The surface covered by the binder lay on the aerobic respiration control protein ArcA from Gammaproteobacteria. It consisted of short strands and neighbouring loops, together with the C-terminal tail, and it was rich in acidic side chains. The binder was a nanobody of 115 residues, numbered here sequentially along the chain rather than by an antibody convention. All structures and binding outcomes were computed, and none was measured.

Target sequence: MTTSPNRFNPRELTIRARNLLSRTMNLGTVSEERRSVESYKFNGWELDINSRSLIGPDGEQYKLPRSEFRAMLHFCENPGKIQSRAELLKKMTGRELKPHDRTVDVTIRRIRKHFESTPDTPEIIATIHGEGYRFCGDLED

Starting nanobody sequence: QVQLQESGGGLVQAGGSLRLSCAASGSPIYLYDTTWYRQAPGKQREWVATMRDRGRTYYASSVEGRFTLSRDNAKNTVYLQMNSLKPEDTAVYYCNLRRSIRQYWGQGTQVTVSS

In the starting model, the binder's D33 and D53 formed salt bridges with the target's K41, while its R52, R56, R98 and R99 paired with the target's E140, D138, E46 and E38, respectively. The framework residues Y37 and W47 rested on the target loop containing P57 and D58. Each mutant was made from the best design so far, called the working design, and compared with it.

In the T35→R mutant, predicted recognition of the target was far better. T35, in CDR1, had made no persistent contact, whereas the arginine hydrogen-bonded to the backbone of the target's G56 and P57 and lay against G59. Its length and hydrogen-bond donors probably suited the exposed backbone of this loop. The binder also repositioned: T50 gained a hydrogen bond to the target's P57 backbone, Y58 lost one to the N43 backbone, and R98 exchanged its salt bridge with E46 for a hydrogen bond to Q61. The swap was carried forward.

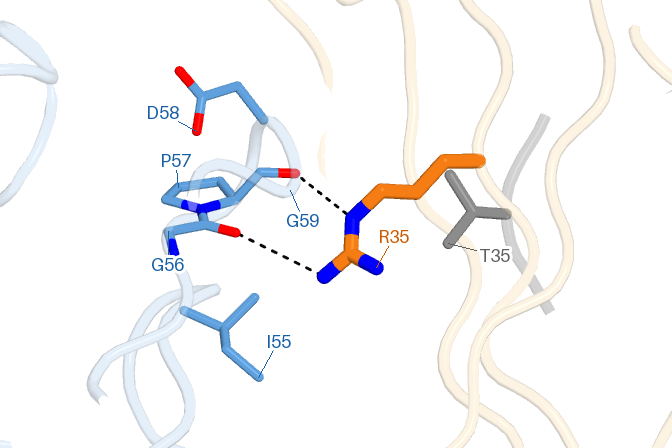
T35→R beside target residues I55 to G59, with the old side chain in gray, the new one in orange and the target's residues in blue. These views use one predicted model apiece and draw its polar contacts as dashes; the text follows the consensus of the predictions, so the two can differ.

With R56→S, the complex was predicted to form less readily. This CDR2 arginine had formed a salt bridge with the target's D138 and lain along E140. Serine only grazed E140, and the binder shifted. The cost could have come from the lost charge, the lost bulk or both, and R56 was retained.

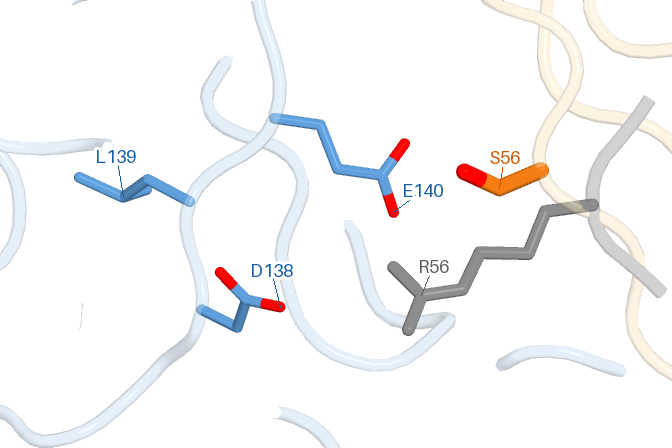
R56→S with target residues D138, L139 and E140.

The R54→F mutant was expected to bind far less avidly than the working design. R54, also in CDR2, had rested against D141, the target's terminal residue, and with phenylalanine no reliable binding arrangement emerged. An uncharged ring was plausibly a poor partner for this acidic tail, although the single contact hardly explained so large a loss. The swap was discarded.

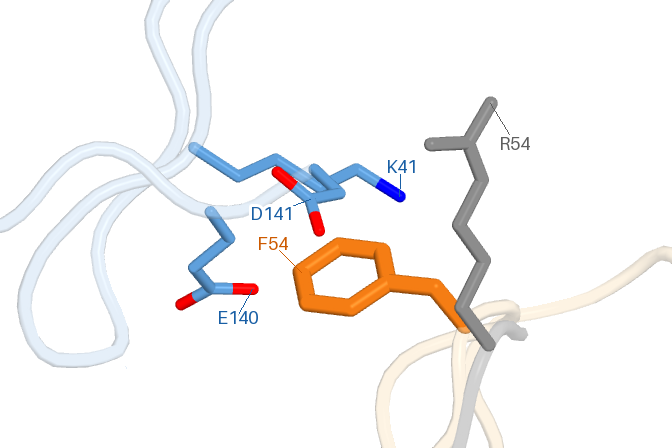
R54→F laid onto the earlier design's pose, with target residues K41, E140 and D141.

Mutant S100→I behaved in the model as a severely compromised binder. The CDR3 serine had hydrogen-bonded to the target's D48, and the mutant could not be placed on the target with confidence. Isoleucine presumably put a branched hydrocarbon where the carboxylate needed a hydrogen-bond donor, and serine stayed.

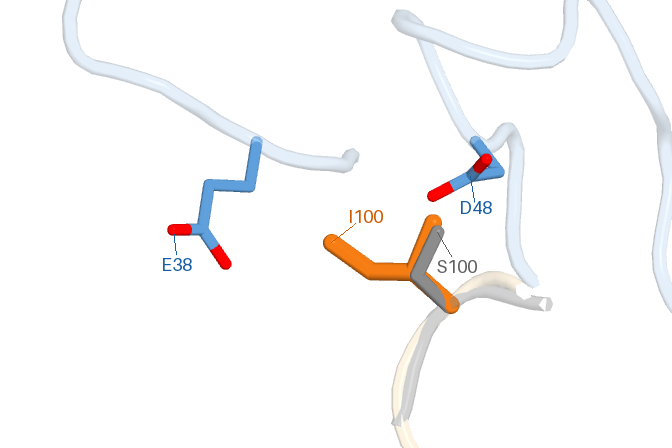
S100→I laid onto the earlier design's pose, with target residues E38 and D48.

When the binder took on R98→I, the predicted result was a large loss of binding. This CDR3 arginine had lain against the target's I55 while hydrogen-bonding to Q61 and the G59 backbone. The mutant yielded no dependable model of the complex and was set aside. Isoleucine could in principle have met I55, but its side chain could make neither hydrogen bond.

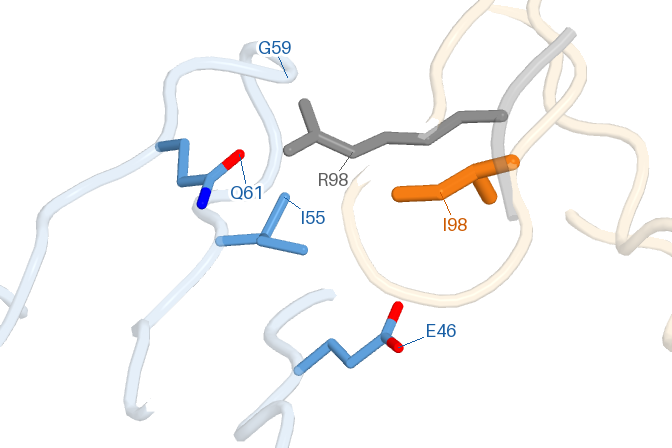
R98→I with target residues E46, I55, G59 and Q61.

In the I101→Y mutant, modelled recognition was poorer. I101, in CDR3, had only brushed the target's D48 and S51. Tyrosine found no stable contact, and the binder moved. The larger ring may have been awkward to accommodate, though such faint contacts offered little explanation. Isoleucine was kept.

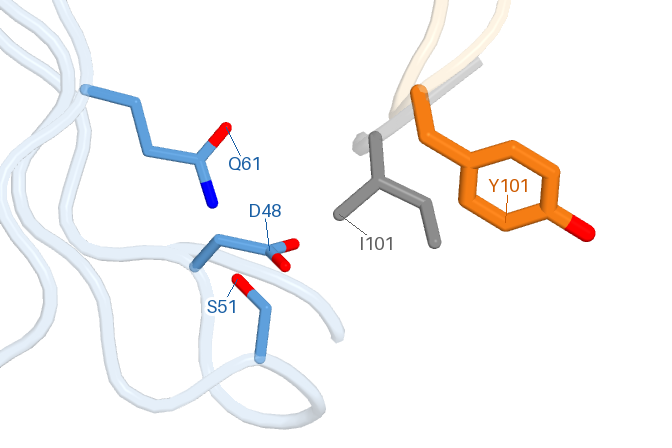
I101→Y with target residues D48, S51 and Q61.

After R98→H, the complex was expected to form far less readily. Histidine preserved the contact with the target's I55 but lost the hydrogen bonds to G59 and Q61. The binder shifted, and its R35 lost the bond to the target's P57 backbone. Contact with I55 thus appeared insufficient without the reach and charged, hydrogen-bonding tip of arginine, which remained in place.

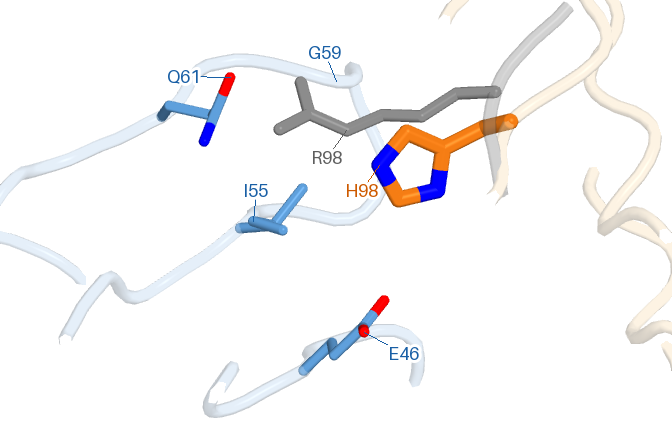
R98→H with target residues E46, I55, G59 and Q61.

The S100→N mutant was predicted to bind less avidly than the working design. Although polar, asparagine made only slight contact with the target's D48 in place of serine's hydrogen bond. The binder moved, and its framework residue S61 gained hydrogen bonds to the target's D120, but the swap was not kept. Taken with the heavier loss for isoleucine, this suggested that the position needed small size as well as polarity.

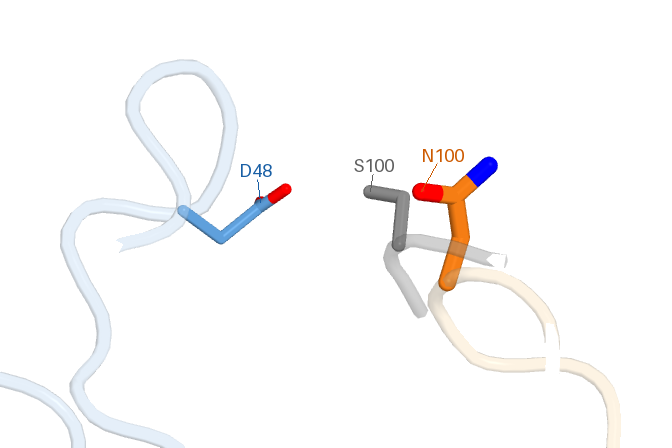
S100→N with target residue D48.

Mutant R52→T behaved computationally as an improved binder. The CDR2 arginine had been well connected, forming a salt bridge with the target's E140, hydrogen-bonding to the G44 and W45 backbone, and lying against K41, G44 and E140. It had also held a positive charge close to that of K41. In a shifted complex, threonine still rested on E140 and hydrogen-bonded to it. Relief of repulsion or crowding near K41 may have outweighed the lost bonds, and T52 joined R35 in the working design.

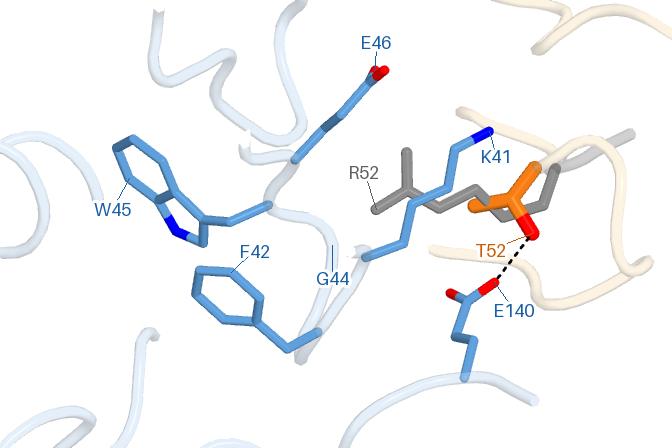
R52→T with target residues K41, F42, G44, W45, E46 and E140.

When the binder took on R56→Y, the prediction was essentially no change in binding. Tyrosine gave up the salt bridge with the target's D138 but still lay against E140. Since serine had lost nearly all of both contacts and fared worse, covering E140 may have mattered more than charge, although the two mutants came from different working designs. With no gain, arginine was retained.

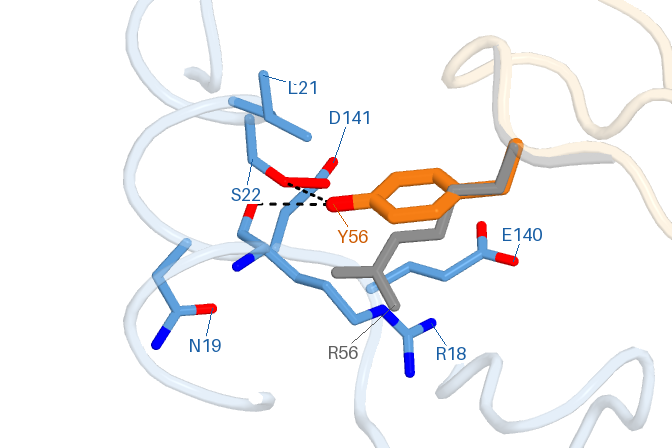
R56→Y with the old binder laid onto the new pose, showing target residues R18, N19, L21, S22, E140 and D141.

In the I101→V mutant, predicted recognition was intact. Both side chains merely skimmed the target's S51, so removing one methylene group apparently cost little at this edge of the interface. The working design kept I101.

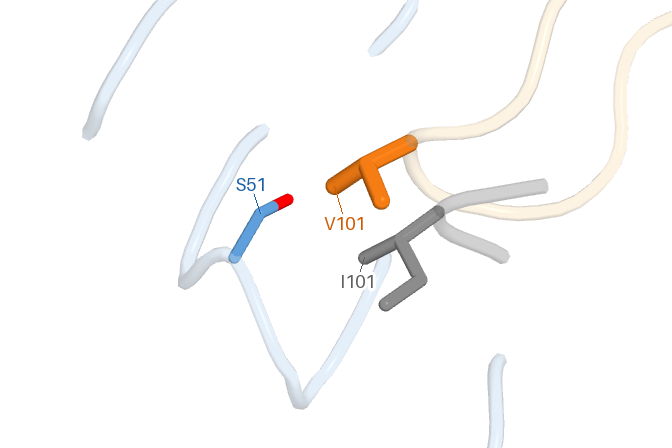
I101→V with target residue S51.

With R98→I, now in the design carrying T52, the complex was again predicted to form far less readily. Arginine had still been contacting the target's I55, G59 and Q61, and without it no credible arrangement was found. The apparent need for its polar tip had survived the change in CDR2, and the swap was dropped.

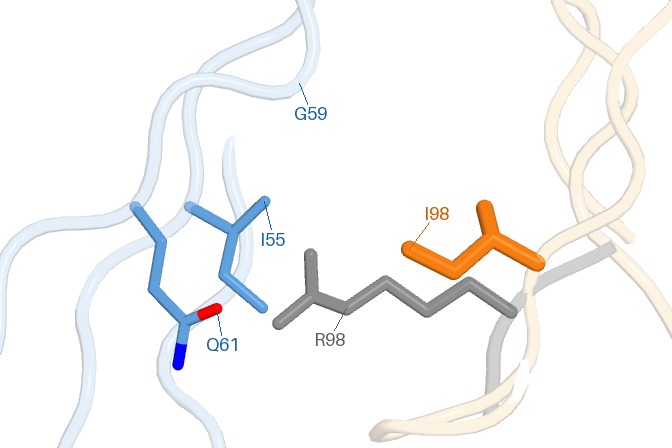
R98→I with target residues I55, G59 and Q61.

The R99→G mutant was expected to bind far less avidly than the working design. R99, in CDR3, had formed a salt bridge with the target's E38, and the mutant had no well-defined position on the target. Glycine removed that charge pair and may also have loosened the loop between R98 and S100. It was not adopted.

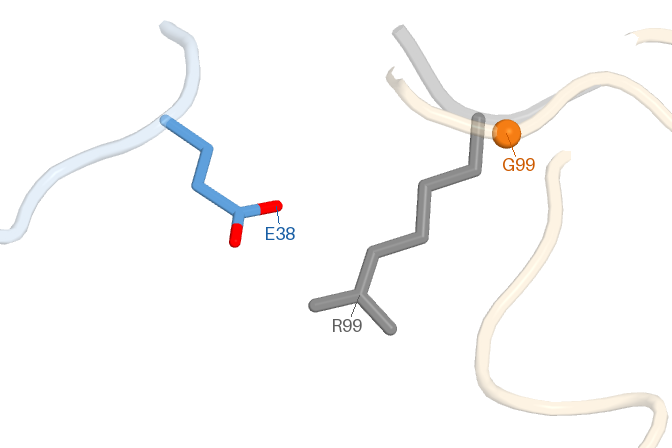
R99→G laid onto the earlier design's pose, with target residue E38.

Mutant T50→I behaved in the calculations as an improved binder. The CDR2 threonine had hydrogen-bonded to the backbone of the target's P57, whereas isoleucine nestled against that proline, whose nonpolar ring probably suited a hydrocarbon partner. Nearby, the binder's Y37 traded a hydrogen bond to the target's D58 backbone for bonds to the backbone of P57 and G59. R35 gave up its contacts with those two residues, and T52 came to rest against the target's K41. The gain may therefore have owed something to this rearrangement as well. I50 was carried forward.

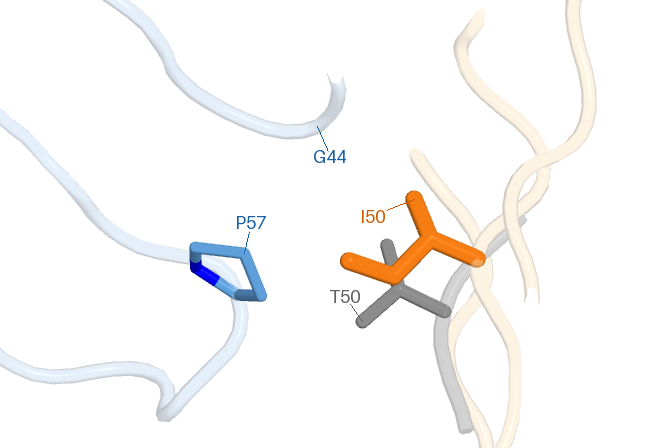
T50→I with target residues G44 and P57.

When this new working design took on R99→G, the predicted result was again a large loss of binding. The salt bridge with the target's E38 disappeared, and glycine made no lasting contact. As the binder shifted, Y37 lost its bond to the target's G59, T52 left K41 and R98 left I55. These wider losses suggested that R99 helped to hold the whole binder in register, and it was retained.

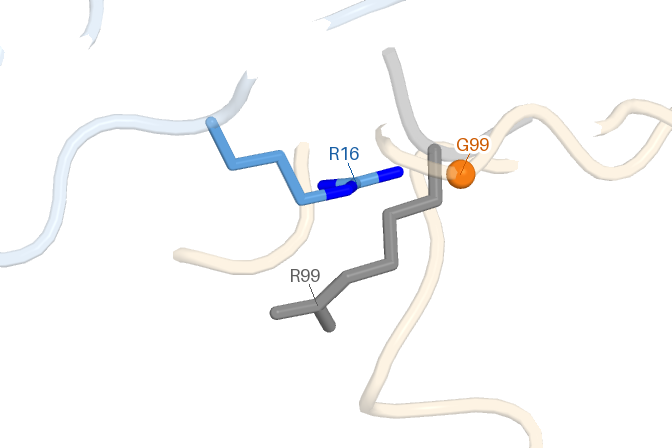
R99→G with the old binder laid onto the new pose, showing target residue R16.

In the R99→N mutant, computed recognition was far poorer. Asparagine likewise lost the salt bridge with the target's E38 and formed no steady replacement. The binder's R98 again left the target's I55, while R54 lost its contacts with S39 and K41 and settled against D141. Because asparagine lacks the exceptional flexibility of glycine, the missing reach and charge were the likelier common cause. The swap was discarded.

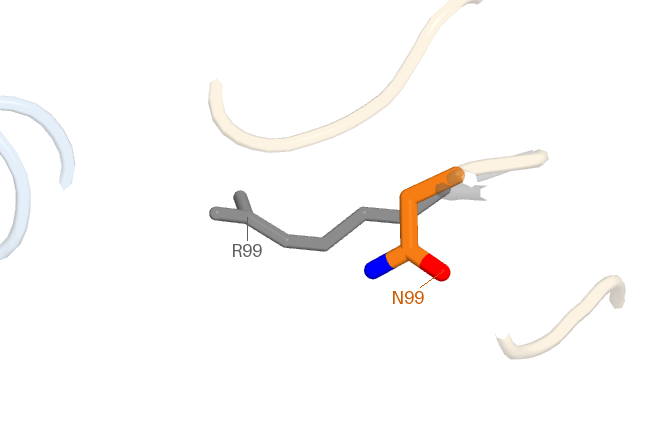
R99→N with the old binder laid onto the new pose, where no target residue is close enough to be drawn.

The best design overall carried T35→R, R52→T and T50→I. It was predicted to bind far better than the starting nanobody, and its interface was modelled with confidence.

Final nanobody sequence: QVQLQESGGGLVQAGGSLRLSCAASGSPIYLYDTRWYRQAPGKQREWVAIMTDRGRTYYASSVEGRFTLSRDNAKNTVYLQMNSLKPEDTAVYYCNLRRSIRQYWGQGTQVTVSS

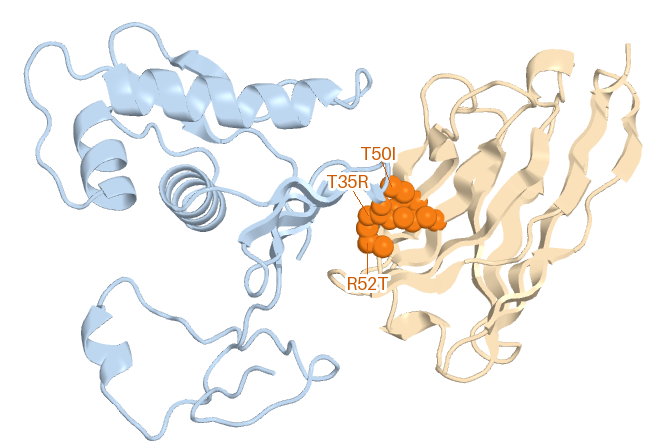
The whole final complex, with the target in pale blue, the binder in pale orange and the side chains that differ from the start as orange spheres.

Against this surface of ArcA, the predictions favored a CDR3 with arginine at 98 to span the target's I55 and G59, arginine at 99 to pair with E38, and a small hydrogen-bond donor, serine, at 100 to meet D48. Around the target's G56 to G59 loop, they favored a long donor at binder position 35 for the backbone and a branched nonpolar side chain at 50 for P57, supported by Y37 and W47. The target's K41 was met by the binder's D33 and D53, which were never varied, and a small neutral hydroxyl side chain was preferred to arginine at the neighbouring position 52. Toward the acidic tail, arginine was preferred to phenylalanine at 54, while either arginine or tyrosine served to cover E140 from 56. The changes to avoid, on these predictions, were shorter, uncharged side chains at 98 or 99, larger ones at 100, a very small one at 56, and an aromatic ring at 54 or at 101, where isoleucine or valine sufficed.